Antibody Fv variants against an ASCH domain-containing protein

The target is an ASCH domain-containing protein: MNHIVYLDHKANELENLKSGEKTMIIRGAMGRRTPYGEVSVGDILYFIENKGDGLIKGAAEVKEVFNSGKLTKEESAELIEKHQDKLMLDTGLLKRFSGKRYIELFTITNFEVLEPFAFDRSKYPKMDDWLLVEDMETIKAQKT

The starting Fv, numbered sequentially along each chain: VH: QVQLQESGPGLVKPSETLSLTCTVSGFSGKVYSIHWVRQAPGKGLEWLGVIYKSGIAFYNTPFTSRLTISVDTSKNQFSLKLSSVTAADTAVYYCARKYGQAFAHWGQGTLVTVSS VL: EIVLTQSPDFQSVTPKEKVTITCRASQSISSDLHWYQQKPDQSPKLLIKHASTLESGIPSRFSGSGSGTDFTLTINSLEAEDAATYYCQQSDDSLRTFGQGTKLEIK

Predicted starting complex, target first:
Amino acid sequence: MNHIVYLDHKANELENLKSGEKTMIIRGAMGRRTPYGEVSVGDILYFIENKGDGLIKGAAEVKEVFNSGKLTKEESAELIEKHQDKLMLDTGLLKRFSGKRYIELFTITNFEVLEPFAFDRSKYPKMDDWLLVEDMETIKAQKT
Amino acid sequence: QVQLQESGPGLVKPSETLSLTCTVSGFSGKVYSIHWVRQAPGKGLEWLGVIYKSGIAFYNTPFTSRLTISVDTSKNQFSLKLSSVTAADTAVYYCARKYGQAFAHWGQGTLVTVSS
Amino acid sequence: EIVLTQSPDFQSVTPKEKVTITCRASQSISSDLHWYQQKPDQSPKLLIKHASTLESGIPSRFSGSGSGTDFTLTINSLEAEDAATYYCQQSDDSLRTFGQGTKLEIK
């Protein structure tokens, strides 16, 4: 399975992945929302920045998946703080995810800088920041 | 190459505050976090805490009430303050730069002696 | 807190021998274990990262293995310059911990 994963430009998430300082991706919500339970070891994540040029610029393989049970606010904050050295969250993202009832943590390996390419988002009408993609070739845009 | 250098007074009186500065230099330029580690004479390595470029800091549990780690990003300087020191705080103090998850670059260390 | 226990604490070794140092974690740390060498009056030096990846510039006689709770540093043909104290360190938790150290001396 492939995934298109939006990274926070302000938090420098893509730069932190490129440098090797960030090796973990977080998602979380008050309920079990995508990608909770929908990511497997061996899946490929394709990275794109929010508020960027709309191009996918990197990829990595999922090495480890953690889906939490229902967390208290304190447990949620402690889980995130435990992994901050791999998550490399800024203050805004730390505040955003601390206290979410359901946290997903995805450890990645083999990060690769890609030749940038665009994709056809029209098949994904929602403003989701995590897209499930069975076949990347069906959504790749030719010449941008 | 990233280079780290610790500096500060080598002698501190009991009950006072130990203050150290880690100055980071080198053309590679980007420092994402700095960790502090100390080593008492003849003893092992003890992790003290970390500061991220964002200003977020975490401290080892025994030090949470006495330790402050801060950053001045405009000067690439990272500061450590340890209050209410005793002889047990006598150690060589290191700053270290994380690359990936390992401490790839270490300063030379500075010995701080706590003595009346 | 993740406790790392090294074995042995001390070993007197002959040059050209194979040396094995172990590090055991109190809970699984995946492959988030790193090895450092420290010579007297020097800063620690990174040898092995992520259990088994040799750091650039480190001689190939050094190797690392293991995952989960049991890890090993191996020196395949000891040289006199390898007399030092060796530390393991975990990074599974942002609160880092080190093993107590293993001192190697030359006979």

All structures and outcomes here are computed predictions, with no experimental confirmation.

Round 1. The variant with tyrosine in place of light-chain Ser94 is predicted to bind far more weakly than the starting baseline. The serine hydrogen-bonds to the target backbone at Lys82, Gln84 and Asp85. The variant cannot be placed reliably on the target, probably because a ring does not fit so close to that backbone.

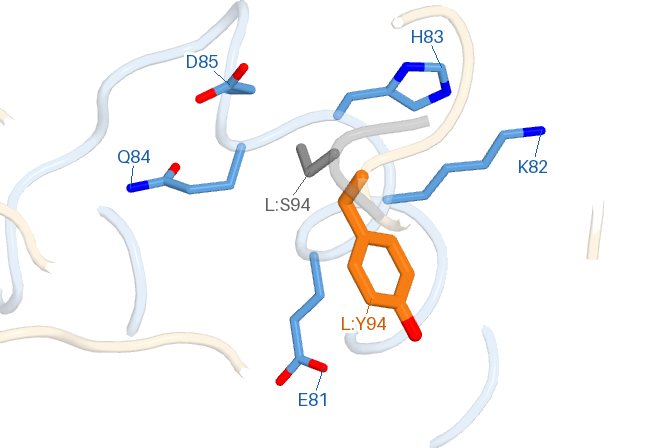
Tyrosine (orange) in place of light-chain Ser94 (gray), laid onto the earlier pose, with target Glu81 to Asp85 (blue). Dashes in these pictures mark polar contacts in a single prediction; a bond that most other predictions lack is treated as absent in the text.

Round 2. Here the binder carries lysine in place of heavy-chain Arg97 and falls far below the baseline in predicted binding. The arginine only grazes target Glu21, yet lysine leaves no dependable docking arrangement. Positive charge alone is apparently insufficient, though so slight a contact does not explain the loss.

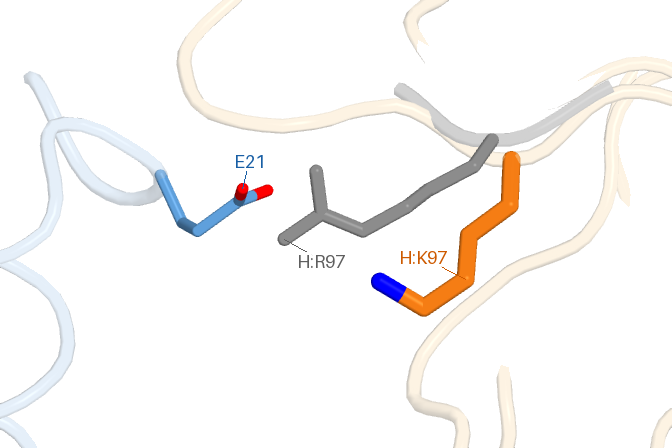
Lysine in place of heavy-chain Arg97, with target Glu21.

Round 3. With arginine in place of light-chain Ser94, the Fv is expected to associate far less readily. Where serine bonds to the target backbone, arginine gives no trustworthy complex. Tyrosine and arginine differ chemically but are both large, which points to a size limit.

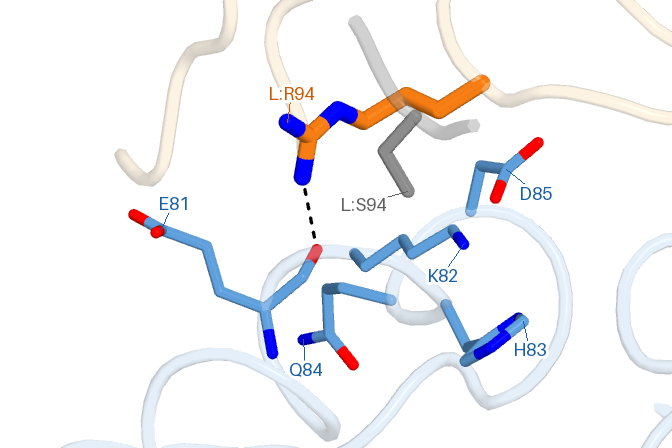
Arginine in place of light-chain Ser94, with target Glu81 to Asp85.

Round 4. Putting glutamine in place of heavy-chain Gly100 makes a stronger predicted binder, which becomes the baseline. Glycine's backbone hydrogen bond to target Glu21 gives way to a faint contact with target Gly20. Elsewhere, heavy-chain His35 gains a hydrogen bond to target Asp85, and heavy-chain Ser54 settles against target Asp90. The benefit may be indirect, since replacing glycine restricts a loop's flexibility.

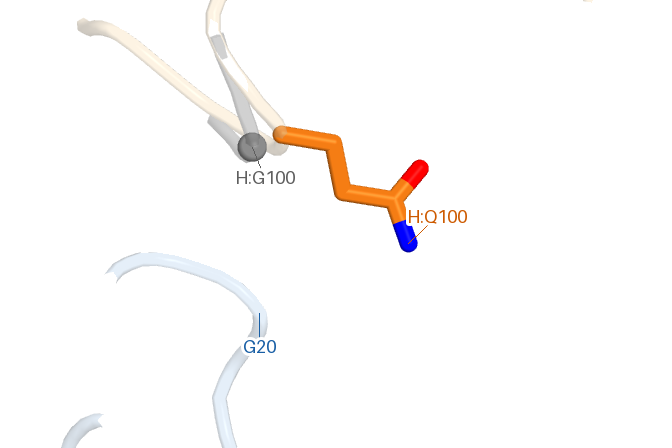
Glutamine in place of heavy-chain Gly100, with target Gly20.

Round 5. For glutamine in place of heavy-chain Lys30, binding is expected to hold about level. The lysine forms a salt bridge with target Glu15, while glutamine finds no lasting partner. That bridge seems to contribute little, as is common for ion pairs exposed to water. Lysine stays.

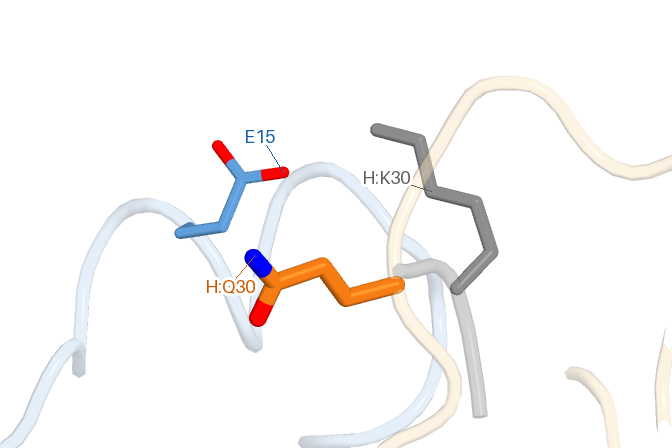
Glutamine in place of heavy-chain Lys30, with target Glu15.

Round 6. All told, the variant with arginine in place of heavy-chain Lys53 is predicted to bind more weakly, and it is dropped. Neither residue touches the target consistently, so the contacts leave this loss unexplained.

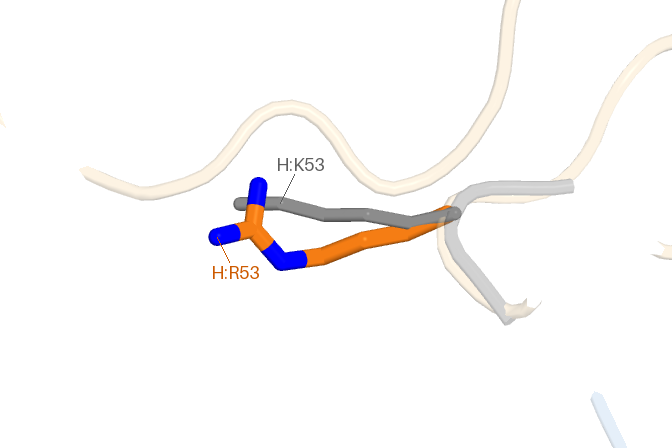
Arginine in place of heavy-chain Lys53, with no target residue close enough to draw.

Round 7. This binder carries threonine in place of heavy-chain Gln100 and roughly matches the baseline in modelled binding. Both residues merely brush target Gly20. That fits the idea that replacing glycine matters more here than any particular side-chain contact. Glutamine is kept.

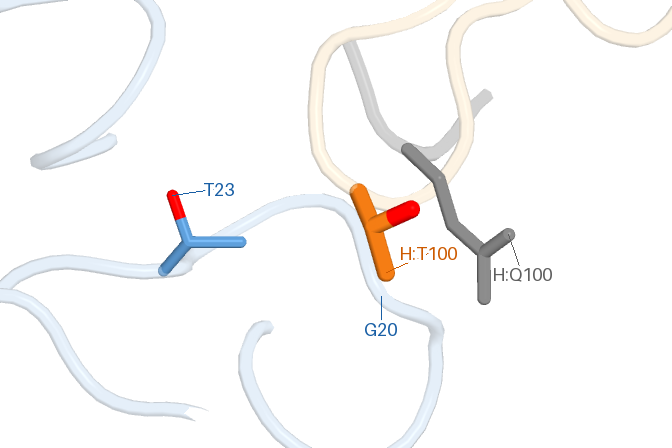
Threonine in place of heavy-chain Gln100, with target Gly20 and Thr23.

Round 8. With tyrosine in place of light-chain Ser94, now on the updated baseline, the Fv is predicted to associate far less readily. Serine here rests against target Asp85 besides making its hydrogen bonds, while tyrosine again yields no reliable placement. The heavy-chain mutation does not appear to make room for it.

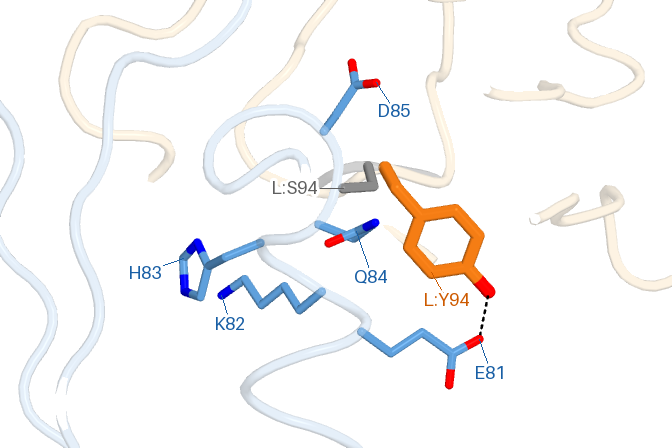
Tyrosine in place of light-chain Ser94, with target Glu81 to Asp85.

Round 9. Swapping in phenylalanine in place of heavy-chain Tyr52 leaves an about equally good predicted binder. The ring still lies against target Gln84, Asp85 and Met88, but the hydrogen bonds to Asp85 vanish with the hydroxyl. Among other shifts, heavy-chain Lys98 trades its salt bridge with target Glu21 for a bond to that residue's backbone. The ring seems to matter more than the hydroxyl. The baseline keeps tyrosine.

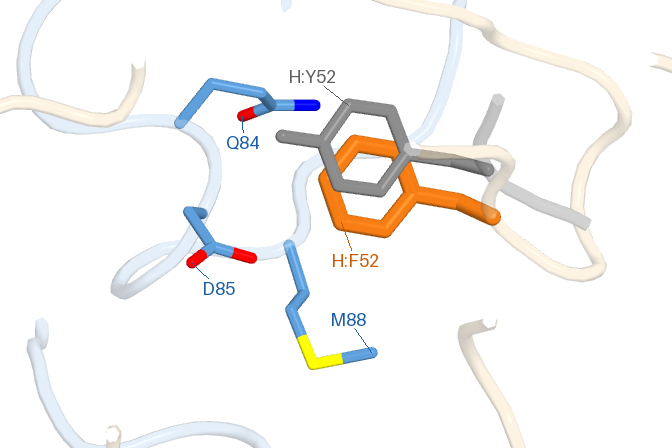
Phenylalanine in place of heavy-chain Tyr52, with target Gln84, Asp85 and Met88.

Round 10. For asparagine in place of light-chain Asp92, binding is expected to rise, and the mutation is carried forward. A salt bridge to target Lys82 becomes a hydrogen bond. The backbones of heavy-chain Tyr32 and Ser33 gain bonds to target Glu21, while heavy-chain Gln101 meets target Thr23 and loses its bond to the target Asp85 backbone. The neutral amide may let the whole Fv seat better.

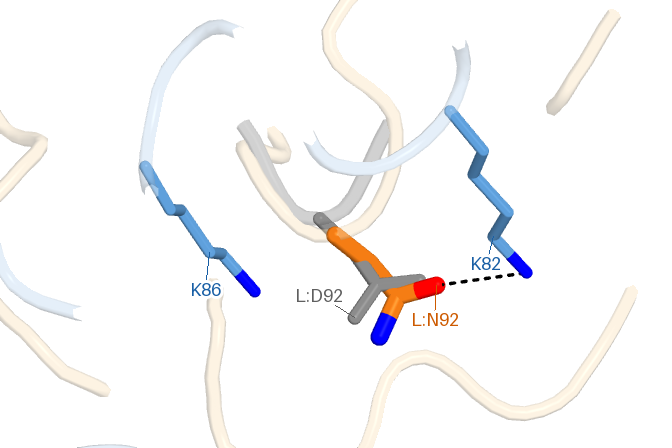
Asparagine in place of light-chain Asp92, with target Lys82 and Lys86.

Round 11. The variant with glutamate in place of light-chain Asp32 is computed to bind more weakly, so aspartate stays. The salt bridge to target Lys86 dwindles to a glancing contact. New contacts form elsewhere, but heavy-chain Tyr32 and Ser33 lose their hydrogen bonds to target Glu21. With charge unchanged, the extra methylene probably spoils the geometry.

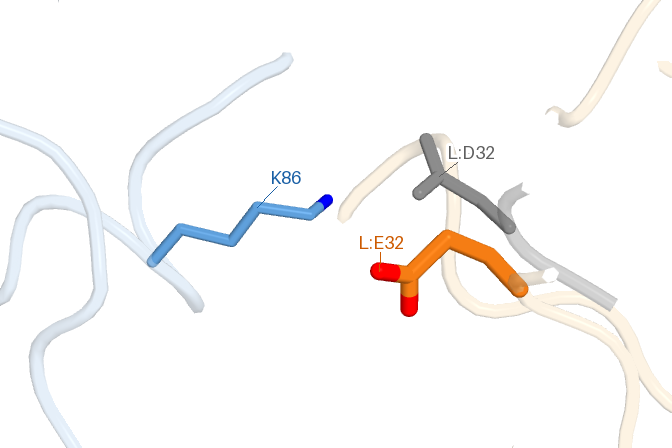
Glutamate in place of light-chain Asp32, with target Lys86.

Round 12. Here the binder carries asparagine in place of heavy-chain Ser33 and greatly underperforms the baseline in predicted binding. Serine bonds to target Glu21 through both backbone and side chain. Asparagine keeps a side-chain bond and reaches target Met88, but loses the backbone bond. Neighbouring heavy-chain Tyr32 also loses its bonds to target Glu15 and Glu21 and its contact with target Ser19, suggesting that the larger residue displaces CDR-H1.

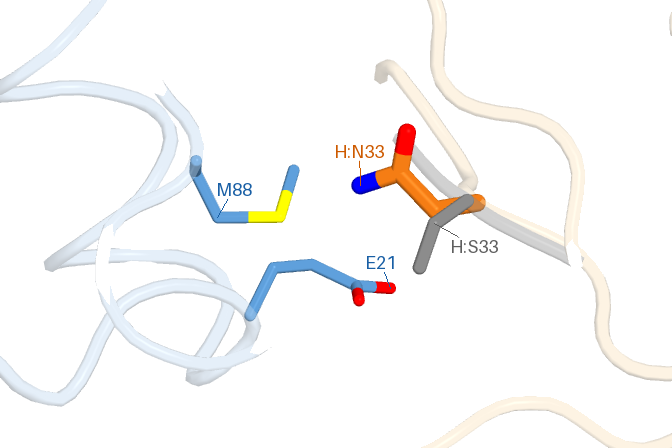
Asparagine in place of heavy-chain Ser33, with target Glu21 and Met88.

Round 13. With tyrosine in place of heavy-chain Ile56, the Fv is expected to associate less readily than the baseline. Isoleucine sits against target Asp90, whereas the ring lies on target Gln84 and Leu94. The new contacts apparently do not make up for the original fit.

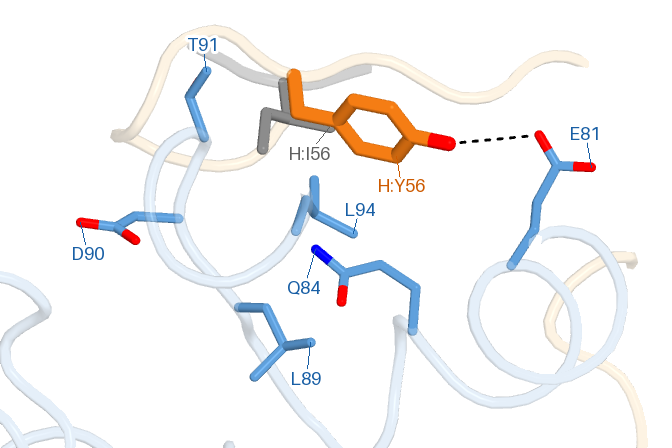
Tyrosine in place of heavy-chain Ile56, with target residues including Gln84, Asp90 and Leu94.

Round 14. Putting serine in place of heavy-chain Ile56 leaves a weaker predicted binder. Serine makes no persistent target contact, and heavy-chain Tyr52, Ser54 and Phe58 come away from target Gln84, Asp90 and Glu81, respectively. Since larger and smaller residues both lose ground, a medium aliphatic side chain may best support CDR-H2. Isoleucine stays.

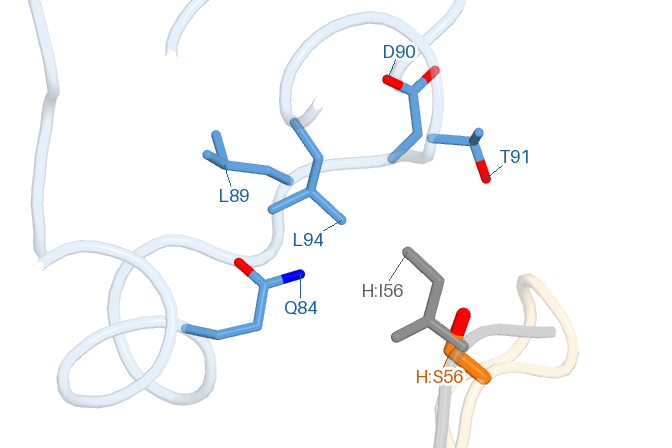
Serine in place of heavy-chain Ile56, with target residues including Gln84, Asp90 and Leu94.

Round 15. For tyrosine in place of light-chain Arg96, binding is expected to fall steeply, and arginine is retained. Tyrosine still touches and hydrogen-bonds to target Asp85 but cannot reproduce the salt bridge. Heavy-chain Tyr32 and Ser33 also lose their bonds to target Glu21. Surrounded by binder residues, the Asp85 carboxylate probably needs this countercharge.

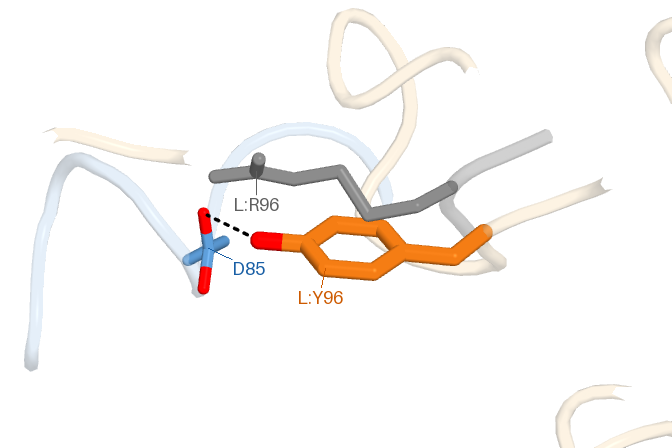
Tyrosine in place of light-chain Arg96, with target Asp85.

Round 16. All told, the variant with aspartate in place of light-chain Ser31 is predicted to bind more strongly, and it becomes the baseline. Serine has no regular partner, whereas aspartate forms a salt bridge with target Lys63. Light-chain Asp93 also gains one with target Lys82. The gain plausibly comes from better charge matching with this lysine-rich surface.

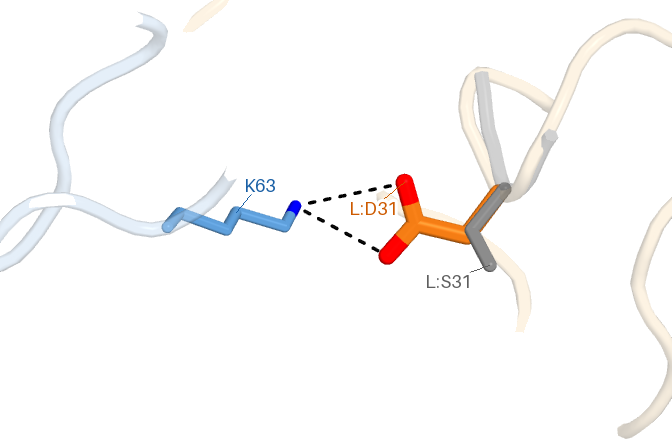
Aspartate in place of light-chain Ser31, with target Lys63.

Round 17. This binder carries tryptophan in place of heavy-chain Gln101 and trails the baseline in modelled binding. Glutamine hydrogen-bonds to target Thr23 and rests against both it and target Lys86. Of these contacts, tryptophan keeps only the Thr23 packing. Despite some gains elsewhere, the site seems better suited to a slim polar side chain.

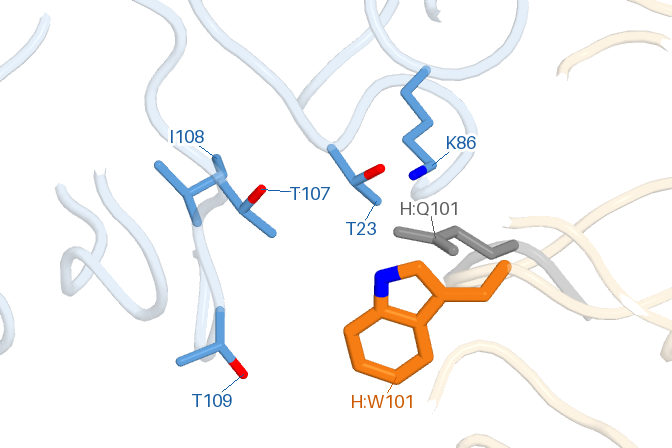
Tryptophan in place of heavy-chain Gln101, with target residues including Thr23 and Lys86.

The best design overall comes from round 16 and is predicted to bind far better than the start. It combines heavy-chain Gln100 with light-chain Asp31 and Asn92: VH: QVQLQESGPGLVKPSETLSLTCTVSGFSGKVYSIHWVRQAPGKGLEWLGVIYKSGIAFYNTPFTSRLTISVDTSKNQFSLKLSSVTAADTAVYYCARKYQQAFAHWGQGTLVTVSS VL: EIVLTQSPDFQSVTPKEKVTITCRASQSISDDLHWYQQKPDQSPKLLIKHASTLESGIPSRFSGSGSGTDFTLTINSLEAEDAATYYCQQSNDSLRTFGQGTKLEIK

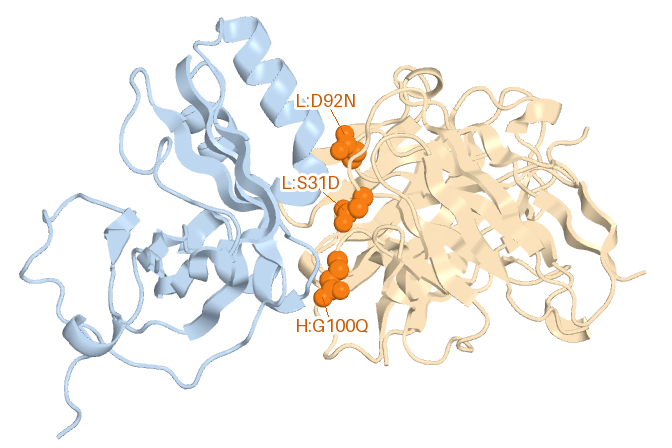
The whole final complex, with the target pale blue, the binder pale orange and the side chains that differ from the start as orange spheres.

The predictions favor a binder that grips two stretches of the target. Along target Glu81 to Lys86, they favor a small serine at light-chain 94 to bond with the backbone, and arginine at light-chain 96 to pair with target Asp85, which heavy-chain His35, Tyr52 and Lys98 also engage. Along target Ser19 to Thr23, they favor compact heavy-chain Ser33 and charged heavy-chain Arg97 at target Glu21, with polar heavy-chain Gln101 at target Thr23.

Around that core, the preferred choices are glutamine or threonine over glycine at heavy-chain 100, isoleucine at heavy-chain 56, an acid at light-chain 31 and a neutral amide at light-chain 92. Aspartate beats glutamate at light-chain 32, although its salt bridge is not among the final contacts. The charge of heavy-chain Lys30 and the hydroxyl of heavy-chain Tyr52 look dispensable. The predictions argue against added bulk at light-chain 94 or heavy-chain 33, 56 and 101, against losing the charge at light-chain 96, and against assuming that a mutation is harmless because it preserves charge.